Substitutions in a minibinder designed against HopAJ1

A glutamate lying among largely hydrophobic side chains distinguishes the binding site studied here on HopAJ1, a type III helper protein from Gammaproteobacteria. All structures and outcomes were computed, and none was measured.

The target sequence was: MDTAQPEFTTAIWDYLSERLTPKNTQQGQELLQKEPVLNEVERHYGVNAKIIAAIWCIESGYGKDIGSRDVIRSLATLAYKGRRMNYGATQLMAALHILQNKDIARAQLIGSWAGAMGQTQFIPTTYLDYAVDFNHDNRRDVWSSRADALASTASYLKRSA

The starting binder, of 69 residues, was: DDDDSSSSSEDAEELRKMAKPLLRRVLKRMKDADDDDPPLGSDWFRFRKILGAYFAFIKIDRASRRRRR

Structure prediction before any mutation:
């Protein structure tokens, strides 16, 4: 019988150690002082800017690593067959709704192999439920807009508490 | 600074409290799936965010205090 608990815990610690570097923590401190959107989002949602910056750090290195995989193709691959078929199908439907809403162009709908998207790696259902247009350009652009990505993360933390 | 230290401690404890039930659900799904890979789903991605935020928050906050001396 496979018991993955110890191996799972070890993998998480290795993942965290690789992503939490002195450079990334220093950059977080600088952004807390120099990126006004963090303070604006904190004021609006009541969510600590340091927590928002921490998520931003670990999920994409403050937007530097958001993945380049085609979200539709990745989710269709998972939905095709295997133990992740239900996840893939659910998230694929949500991703198609995102395209129907015209928040992002089909060619720009990129993310991870599992369909996590944008600077704080929202899966499509999380995006649909919580993403916001904070900079008021009529797009919920969690890929390239710091304002939208950070506000969406704060919206998520506040509303899903 | 008392305010800064108190606020950071409360935020970190809140993240830990959020992460614990998520971890239980994630581990249950891994056991049910008989799989070493993470059980994809909203609980996994939320757990990853909350746990990552906890450790990143501590490191960002600690580095700020030590460098300001």
């Amino acid at each position: 019988m496979d018991t993955a608990q110890p191996e799972f815990t070890t993998a998480i610690w290795d993942y965290l150690s690789e992503r939490l570097t002195p450079k990334n923590t220093q950059q977080g401190q600088e952004l807390l002082q120099k990126e006004p959107v963090l303070n604006e989002v904190e004021r609006h949602y009541g969510v600590n800017a340091k927590i928002i910056a921490a998520i931003w750090c670990i999920e994409s290195g403050y937007g530097k690593d958001i993945g380049s995989r085609d979200v539709i193709r990745s989710l269709a691959t998972l939905a095709y067959k295997g133990r992740r078929m239900n996840y893939g199908a659910t998230q694929l439907m949500a991703a198609l709704h995102i395209l129907q809403n015209k928040d992002i162009a089909r060619a720009q709908l990129i993310g991870s192999w599992a369909g996590a998207m944008g600077q704080t790696q929202f899966i499509p259902t999380t995006y649909l439920d919580y993403a916001v247009d904070f900079n008021h350009d009529n797009r919920r652009d969690v890929w390239s807009s710091r304002a939208d990505a950070l506000a969406s993360t704060a919206s998520y933390l506040k509303r899903s508490a | 600074d008392d305010d800064d230290s108190s606020s950071s401690s409360e935020d970190a404890e809140e993240l830990r409290k959020m992460a614990k039930p998520l971890l239980r659900r994630v581990l249950k799904r891994m056991k049910d799936a008989d799989d070493d890979d993470p059980p994809l789903g909203s609980d996994w991605f939320r757990f990853r965010k909350i746990l990552g935020a906890y450790f990143a928050f501590i490191k960002i906050d600690r580095a700020s205090r030590r460098r300001r001396r």

A loop joined the binder's two helices. Each step made substitutions in the current lead, the best design so far, and these were carried forward only where stated.

Step 1. G52M/A56W altered the second helix, where Gly52 grazed target Leu16 and Ile58, and Ala56 rested on target Ala54. Affinity was predicted to fall sharply, and no reliable complex emerged. One or both larger side chains probably crowded the closely apposed surfaces.

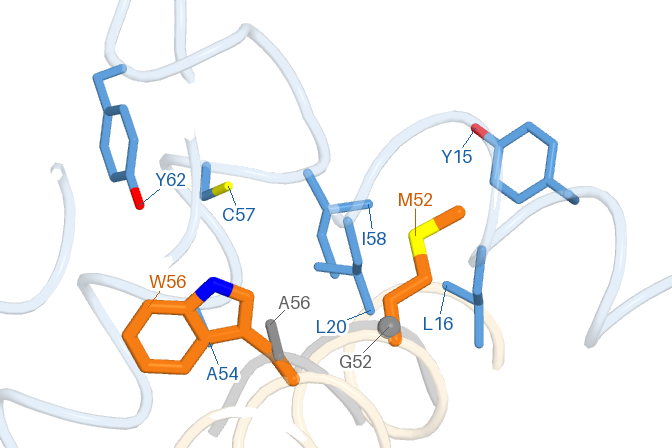
G52M/A56W near target Leu16, Ala54 and Ile58, with old side chains gray, new ones orange and target residues blue. Only one of the repeated predictions is pictured each time, with dashes for its possible hydrogen bonds; the text follows the consensus of the predictions, so the two can differ.

Step 2. W44N/K59M replaced second-helix residues lying against target Phe8 and Leu20, respectively. The variant was predicted to underperform the current lead badly and could not be placed with confidence. Losing the aromatic contact was a plausible cause, although neither substitution was isolated.

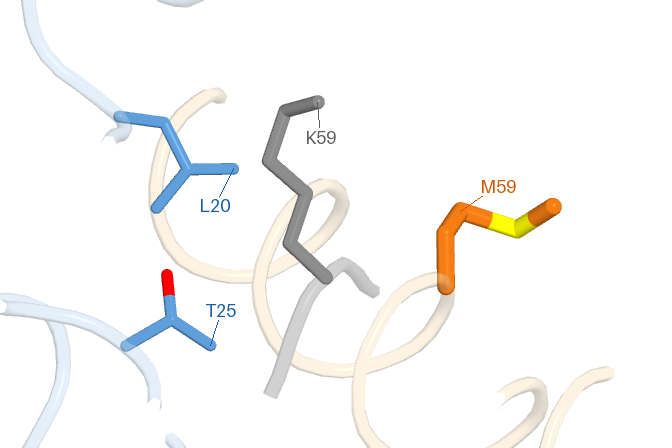
K59M beside target Leu20 and Thr25.

Step 3. L40G removed a loop side chain nestled among target Arg84, Tyr87, Trp113 and Ala114. Modelled engagement was severely impaired, leaving no dependable binding arrangement. Leucine apparently anchored the loop in this partly aromatic pocket, whereas glycine offered little surface and more flexibility.

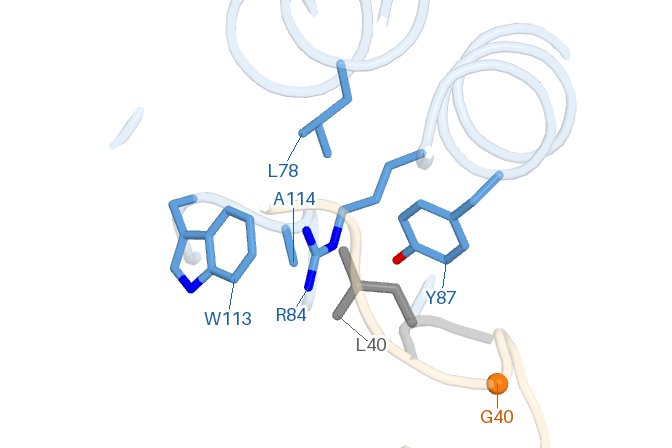
L40G, overlaid on the earlier pose, among target Arg84, Tyr87, Trp113 and Ala114.

Step 4. D4H/L40I changed the same loop leucine and a first-helix aspartate without steady target contact. The variant was predicted to be about as good a binder as the current lead. His4 remained uninvolved, while Ile40 kept the pocket contacts except that with target Ala114. Similar hydrophobic bulk seemed to suffice.

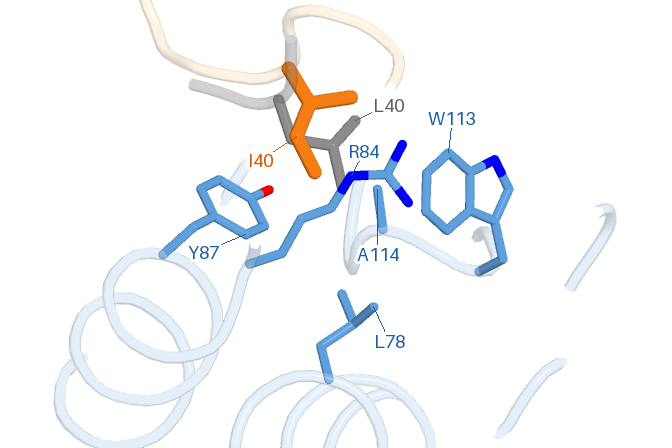
L40I among target Arg84, Tyr87 and Trp113.

Step 5. D34N/R48S replaced a loop aspartate that brushed target Arg83 and a second-helix arginine that packed against and hydrogen-bonded to target Tyr15 while pairing with target Glu59. In the model, the binder held the target far less firmly and had no settled position. Serine's lack of reach and charge was the likelier, though unproven, explanation.

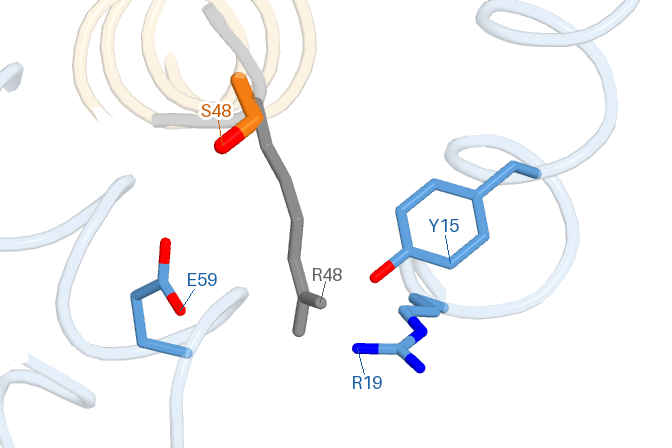
R48S near target Tyr15, Arg19 and Glu59.

Step 6. R48Y/F55L changed that arginine again, along with a second-helix phenylalanine packed against target Trp13 and Leu16. The predicted result was much poorer binding, without a credible complex. Tyrosine could not form a salt bridge and leucine offered less surface, so either might have contributed.

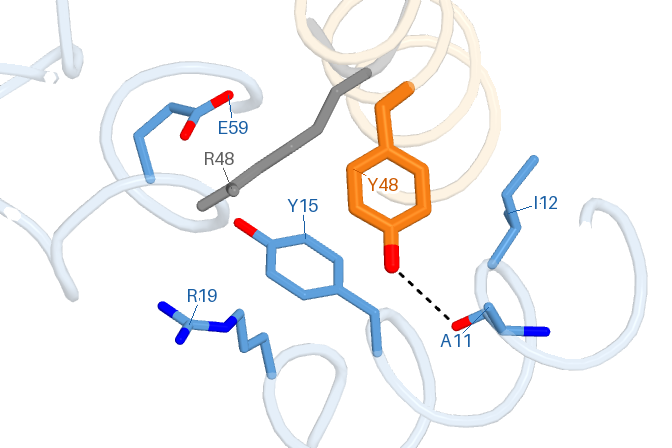
R48Y near target Ile12, Tyr15 and Glu59.

Step 7. F57E put an acid in place of a second-helix ring lying on target Lys50 and Ile51. Computed affinity dropped steeply, and the binder's placement became uncertain. Any attraction to the lysine presumably failed to repay the lost packing and the cost of a charge beside isoleucine.

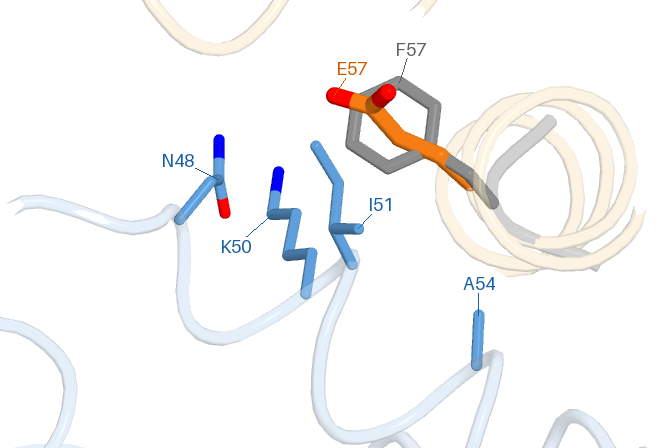
F57E beside target Lys50 and Ile51.

Step 8. K59R exchanged the lysine resting on target Leu20 for another basic residue. The variant was predicted to outbind the current lead and replaced it. Arg59 preserved the packing and added a hydrogen bond to the backbone of that leucine, which its longer, branched donor group probably reached more readily.

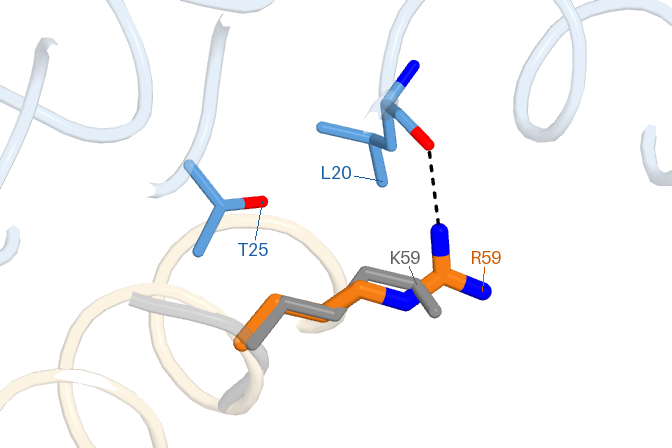
K59R beside target Leu20 and Thr25.

Step 9. F55L was made alone, at a ring now packed against target Leu16. Engagement was predicted to be impaired, even though Leu55 touched both target Trp13 and Leu16. The contacts did not readily explain this, although binder Leu23 lost its hold on target Phe8. The milder penalty suggested that R48Y had contributed in step 6.

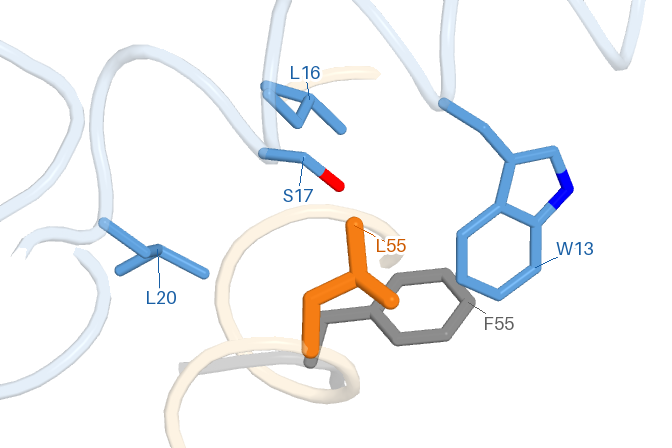
F55L near target Trp13, Leu16 and Leu20.

Step 10. D11G/M18R altered the first helix, where Asp11 hydrogen-bonded to target Asn48 and touched target Ile51, while Met18 had no steady partner. The variant was predicted to be the stronger binder and became the current lead. Gly11 made only glancing contact, but Arg18 packed on target Leu157 and Ala161 and hydrogen-bonded to target Ser160 and the Leu157 backbone. This foothold may have outweighed the loss of hydrogen bonds from binder Asp11 and Arg46, though neither substitution could be credited alone.

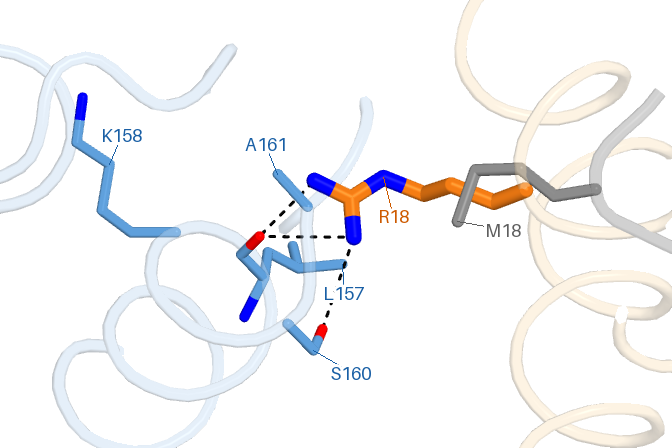
M18R beside target Leu157, Ser160 and Ala161.

Step 11. D32A removed a first-helix charge that had no persistent target contact. The modelled binder held the target about as firmly. Ala32 likewise stayed clear of the interface, and the salt bridge between binder Arg48 and target Glu59 disappeared without evident cost.

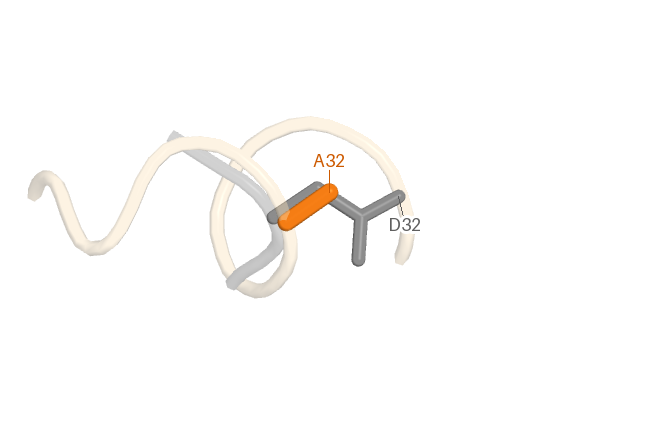
D32A, with no target residue close enough to be drawn.

Step 12. G52W/R59T replaced the glycine skimming target Tyr15, Leu16 and Ile58, and the arginine that bonded to target Leu20 and packed on it and Thr25. Much poorer binding was predicted. Trp52 packed against all three neighbours, but Thr59 lost the hydrogen bond and scarcely reached its partners. Binder Leu23 and Val26 also left target Phe8, suggesting that the bulky ring or the shortened side chain had disturbed the wider fit.

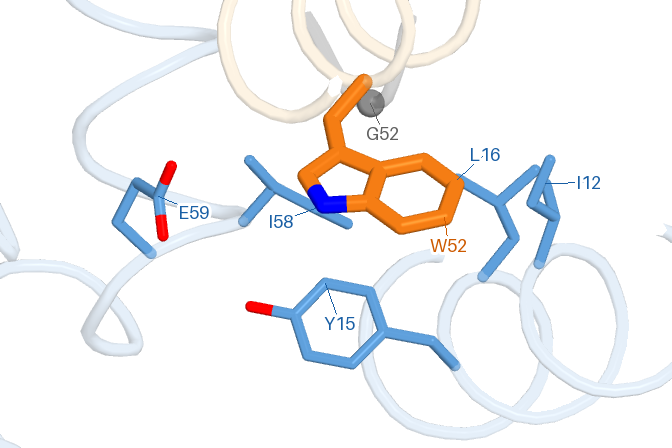
G52W near target Tyr15, Leu16 and Ile58.

Step 13. F55L/S64Q revisited the ring on target Leu16 and changed a second-helix serine in faint contact with target Gln29 and Lys50. Affinity was expected to stay roughly level. Leu55 now met target Leu20, while Gln64 packed on Gln29 and hydrogen-bonded to Lys50. The longer glutamine possibly offset the leucine's cost, although the current lead had changed since step 9.

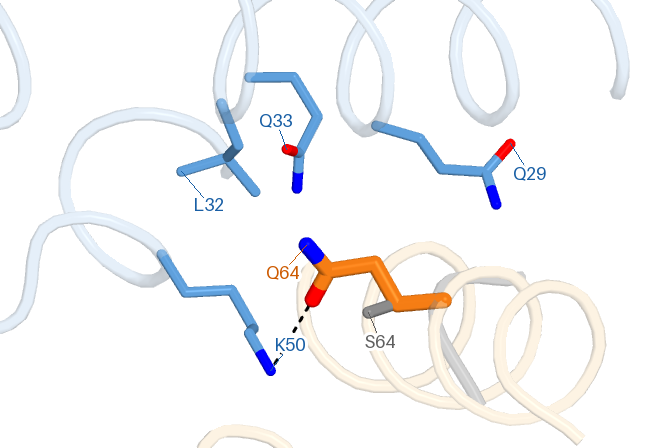
S64Q near target Gln29 and Lys50.

Step 14. R46I/F57D replaced second-helix residues that packed on target Tyr156 and on target Lys50 and Ile51, respectively. The variant was predicted to fall far short of the current lead, with no trustworthy docked structure. Step 7 suggested that an acid at position 57 could explain this, leaving the effect of R46I unresolved.

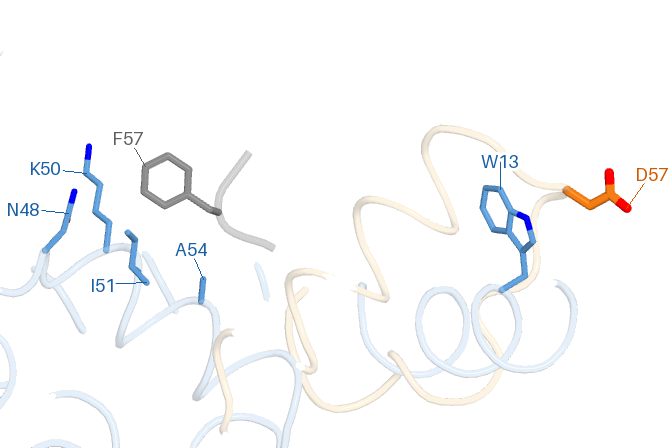
F57D, overlaid on the earlier pose, near target Lys50 and Ile51.

Step 15. G11L/D35W enlarged the glycine just touching target Asn48 and Ile51 and replaced the loop aspartate paired with target Arg83. Predicted engagement was greatly impaired. Leu11 packed on both neighbours, and Trp35 lay against target Ala11, Ile12 and Tyr15 instead of Arg83. Binder Arg18 lost its bonds to target Leu157 and Ser160, so the added bulk appeared to have displaced useful polar contacts.

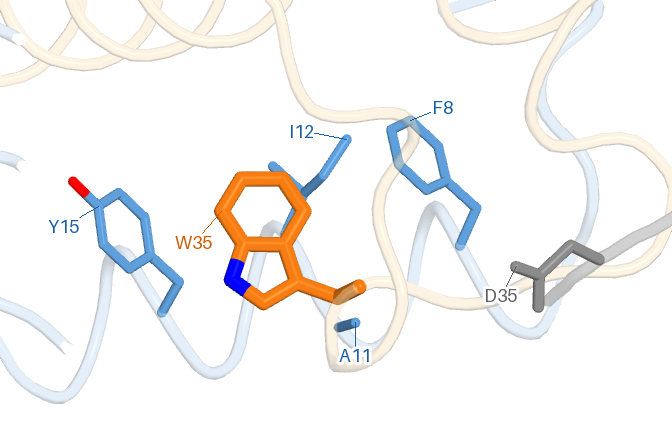
G11L/D35W at position 35, with the old binder overlaid on the new pose, near target Ala11, Ile12 and Tyr15.

Step 16. A56I enlarged the alanine resting on target Ala54. The variant was computed to be an about equally good binder. Ile56 additionally reached target Arg19, Leu20, Cys57 and Ile58, but binder Arg59 and Ile60 lost contact with target Thr25 and Gly28, respectively. The gains and losses may have cancelled.

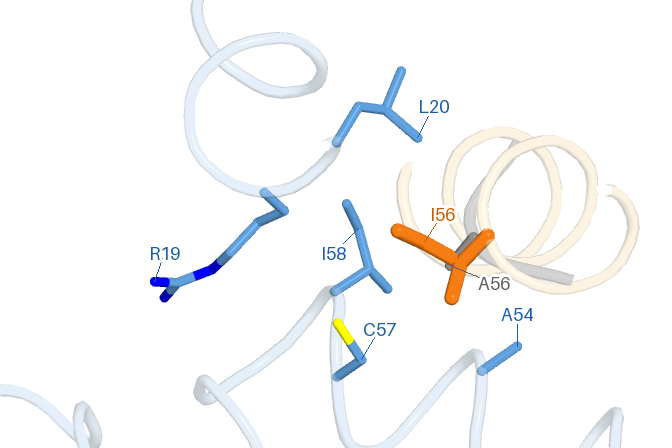
A56I among target Leu20, Ala54, Cys57 and Ile58.

Step 17. K49N shortened a second-helix lysine that packed on target Ile55, Glu59 and Phe122, formed a salt bridge with Glu59 and hydrogen-bonded to the target's Thr120 backbone. The binder was predicted to hold the target far less firmly. Asn49 touched and hydrogen-bonded to Glu59 alone. Both length and positive charge probably mattered in this recess.

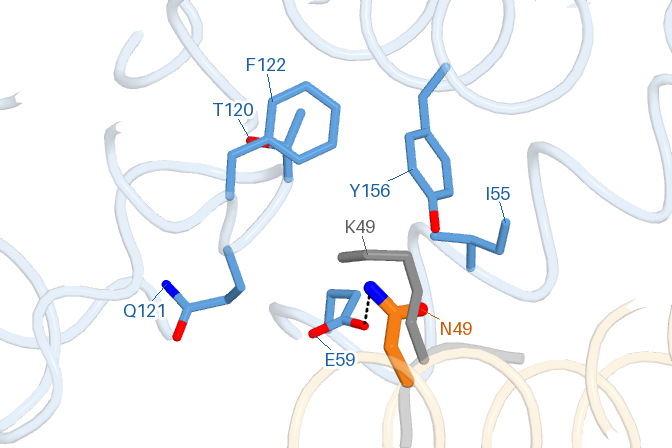
K49N near target Ile55, Glu59, Thr120 and Phe122.

Step 18. S5D/M30R changed a first-helix serine without stable contacts and a methionine packed on target Gln5 and Phe8. Predicted binding was essentially unaffected. Asp5 found no partner, while Arg30 hydrogen-bonded to Gln5 and still lay on Phe8, its aliphatic stem presumably standing in for methionine.

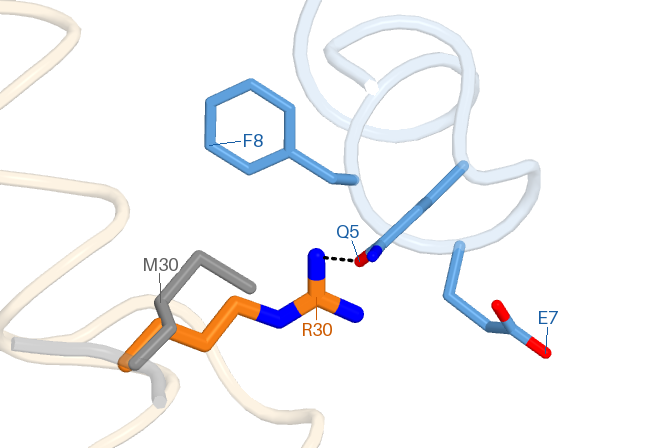
M30R near target Gln5, Glu7 and Phe8.

The best design overall carried K59R and D11G/M18R. It had a confidently modelled interface and was predicted to bind far better than the starting binder.

Its sequence was: DDDDSSSSSEGAEELRKRAKPLLRRVLKRMKDADDDDPPLGSDWFRFRKILGAYFAFIRIDRASRRRRR

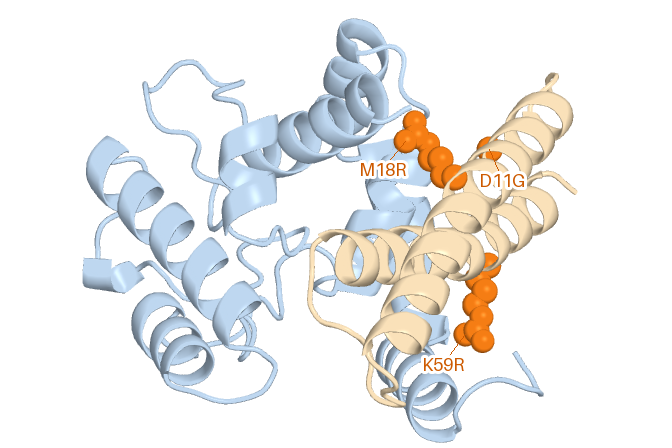
The final complex, with the target pale blue, the binder pale orange and side chains differing from the start as orange spheres.

The predictions favored three anchors on the binder: leucine or isoleucine at position 40 against target Tyr87 and Trp113, a long cationic Lys49 reaching target Glu59, and a hydrophobic Phe57 over target Lys50 and Ile51. They also favored Arg59 bonding to the target's Leu20 backbone and, together with Gly11, Arg18 reaching target Leu157 and Ser160. Phe55 was modestly preferred to leucine near target Leu16. Evidence for keeping Trp44 on target Phe8, Arg48 on target Tyr15 and a small residue at position 52 came only from paired substitutions.

The models argued against shortening the anchors, placing an acid at position 57 and, less certainly, introducing tryptophan at positions 35, 52 or 56. Extra contacts alone did not ensure better predicted binding, particularly when established ones were lost.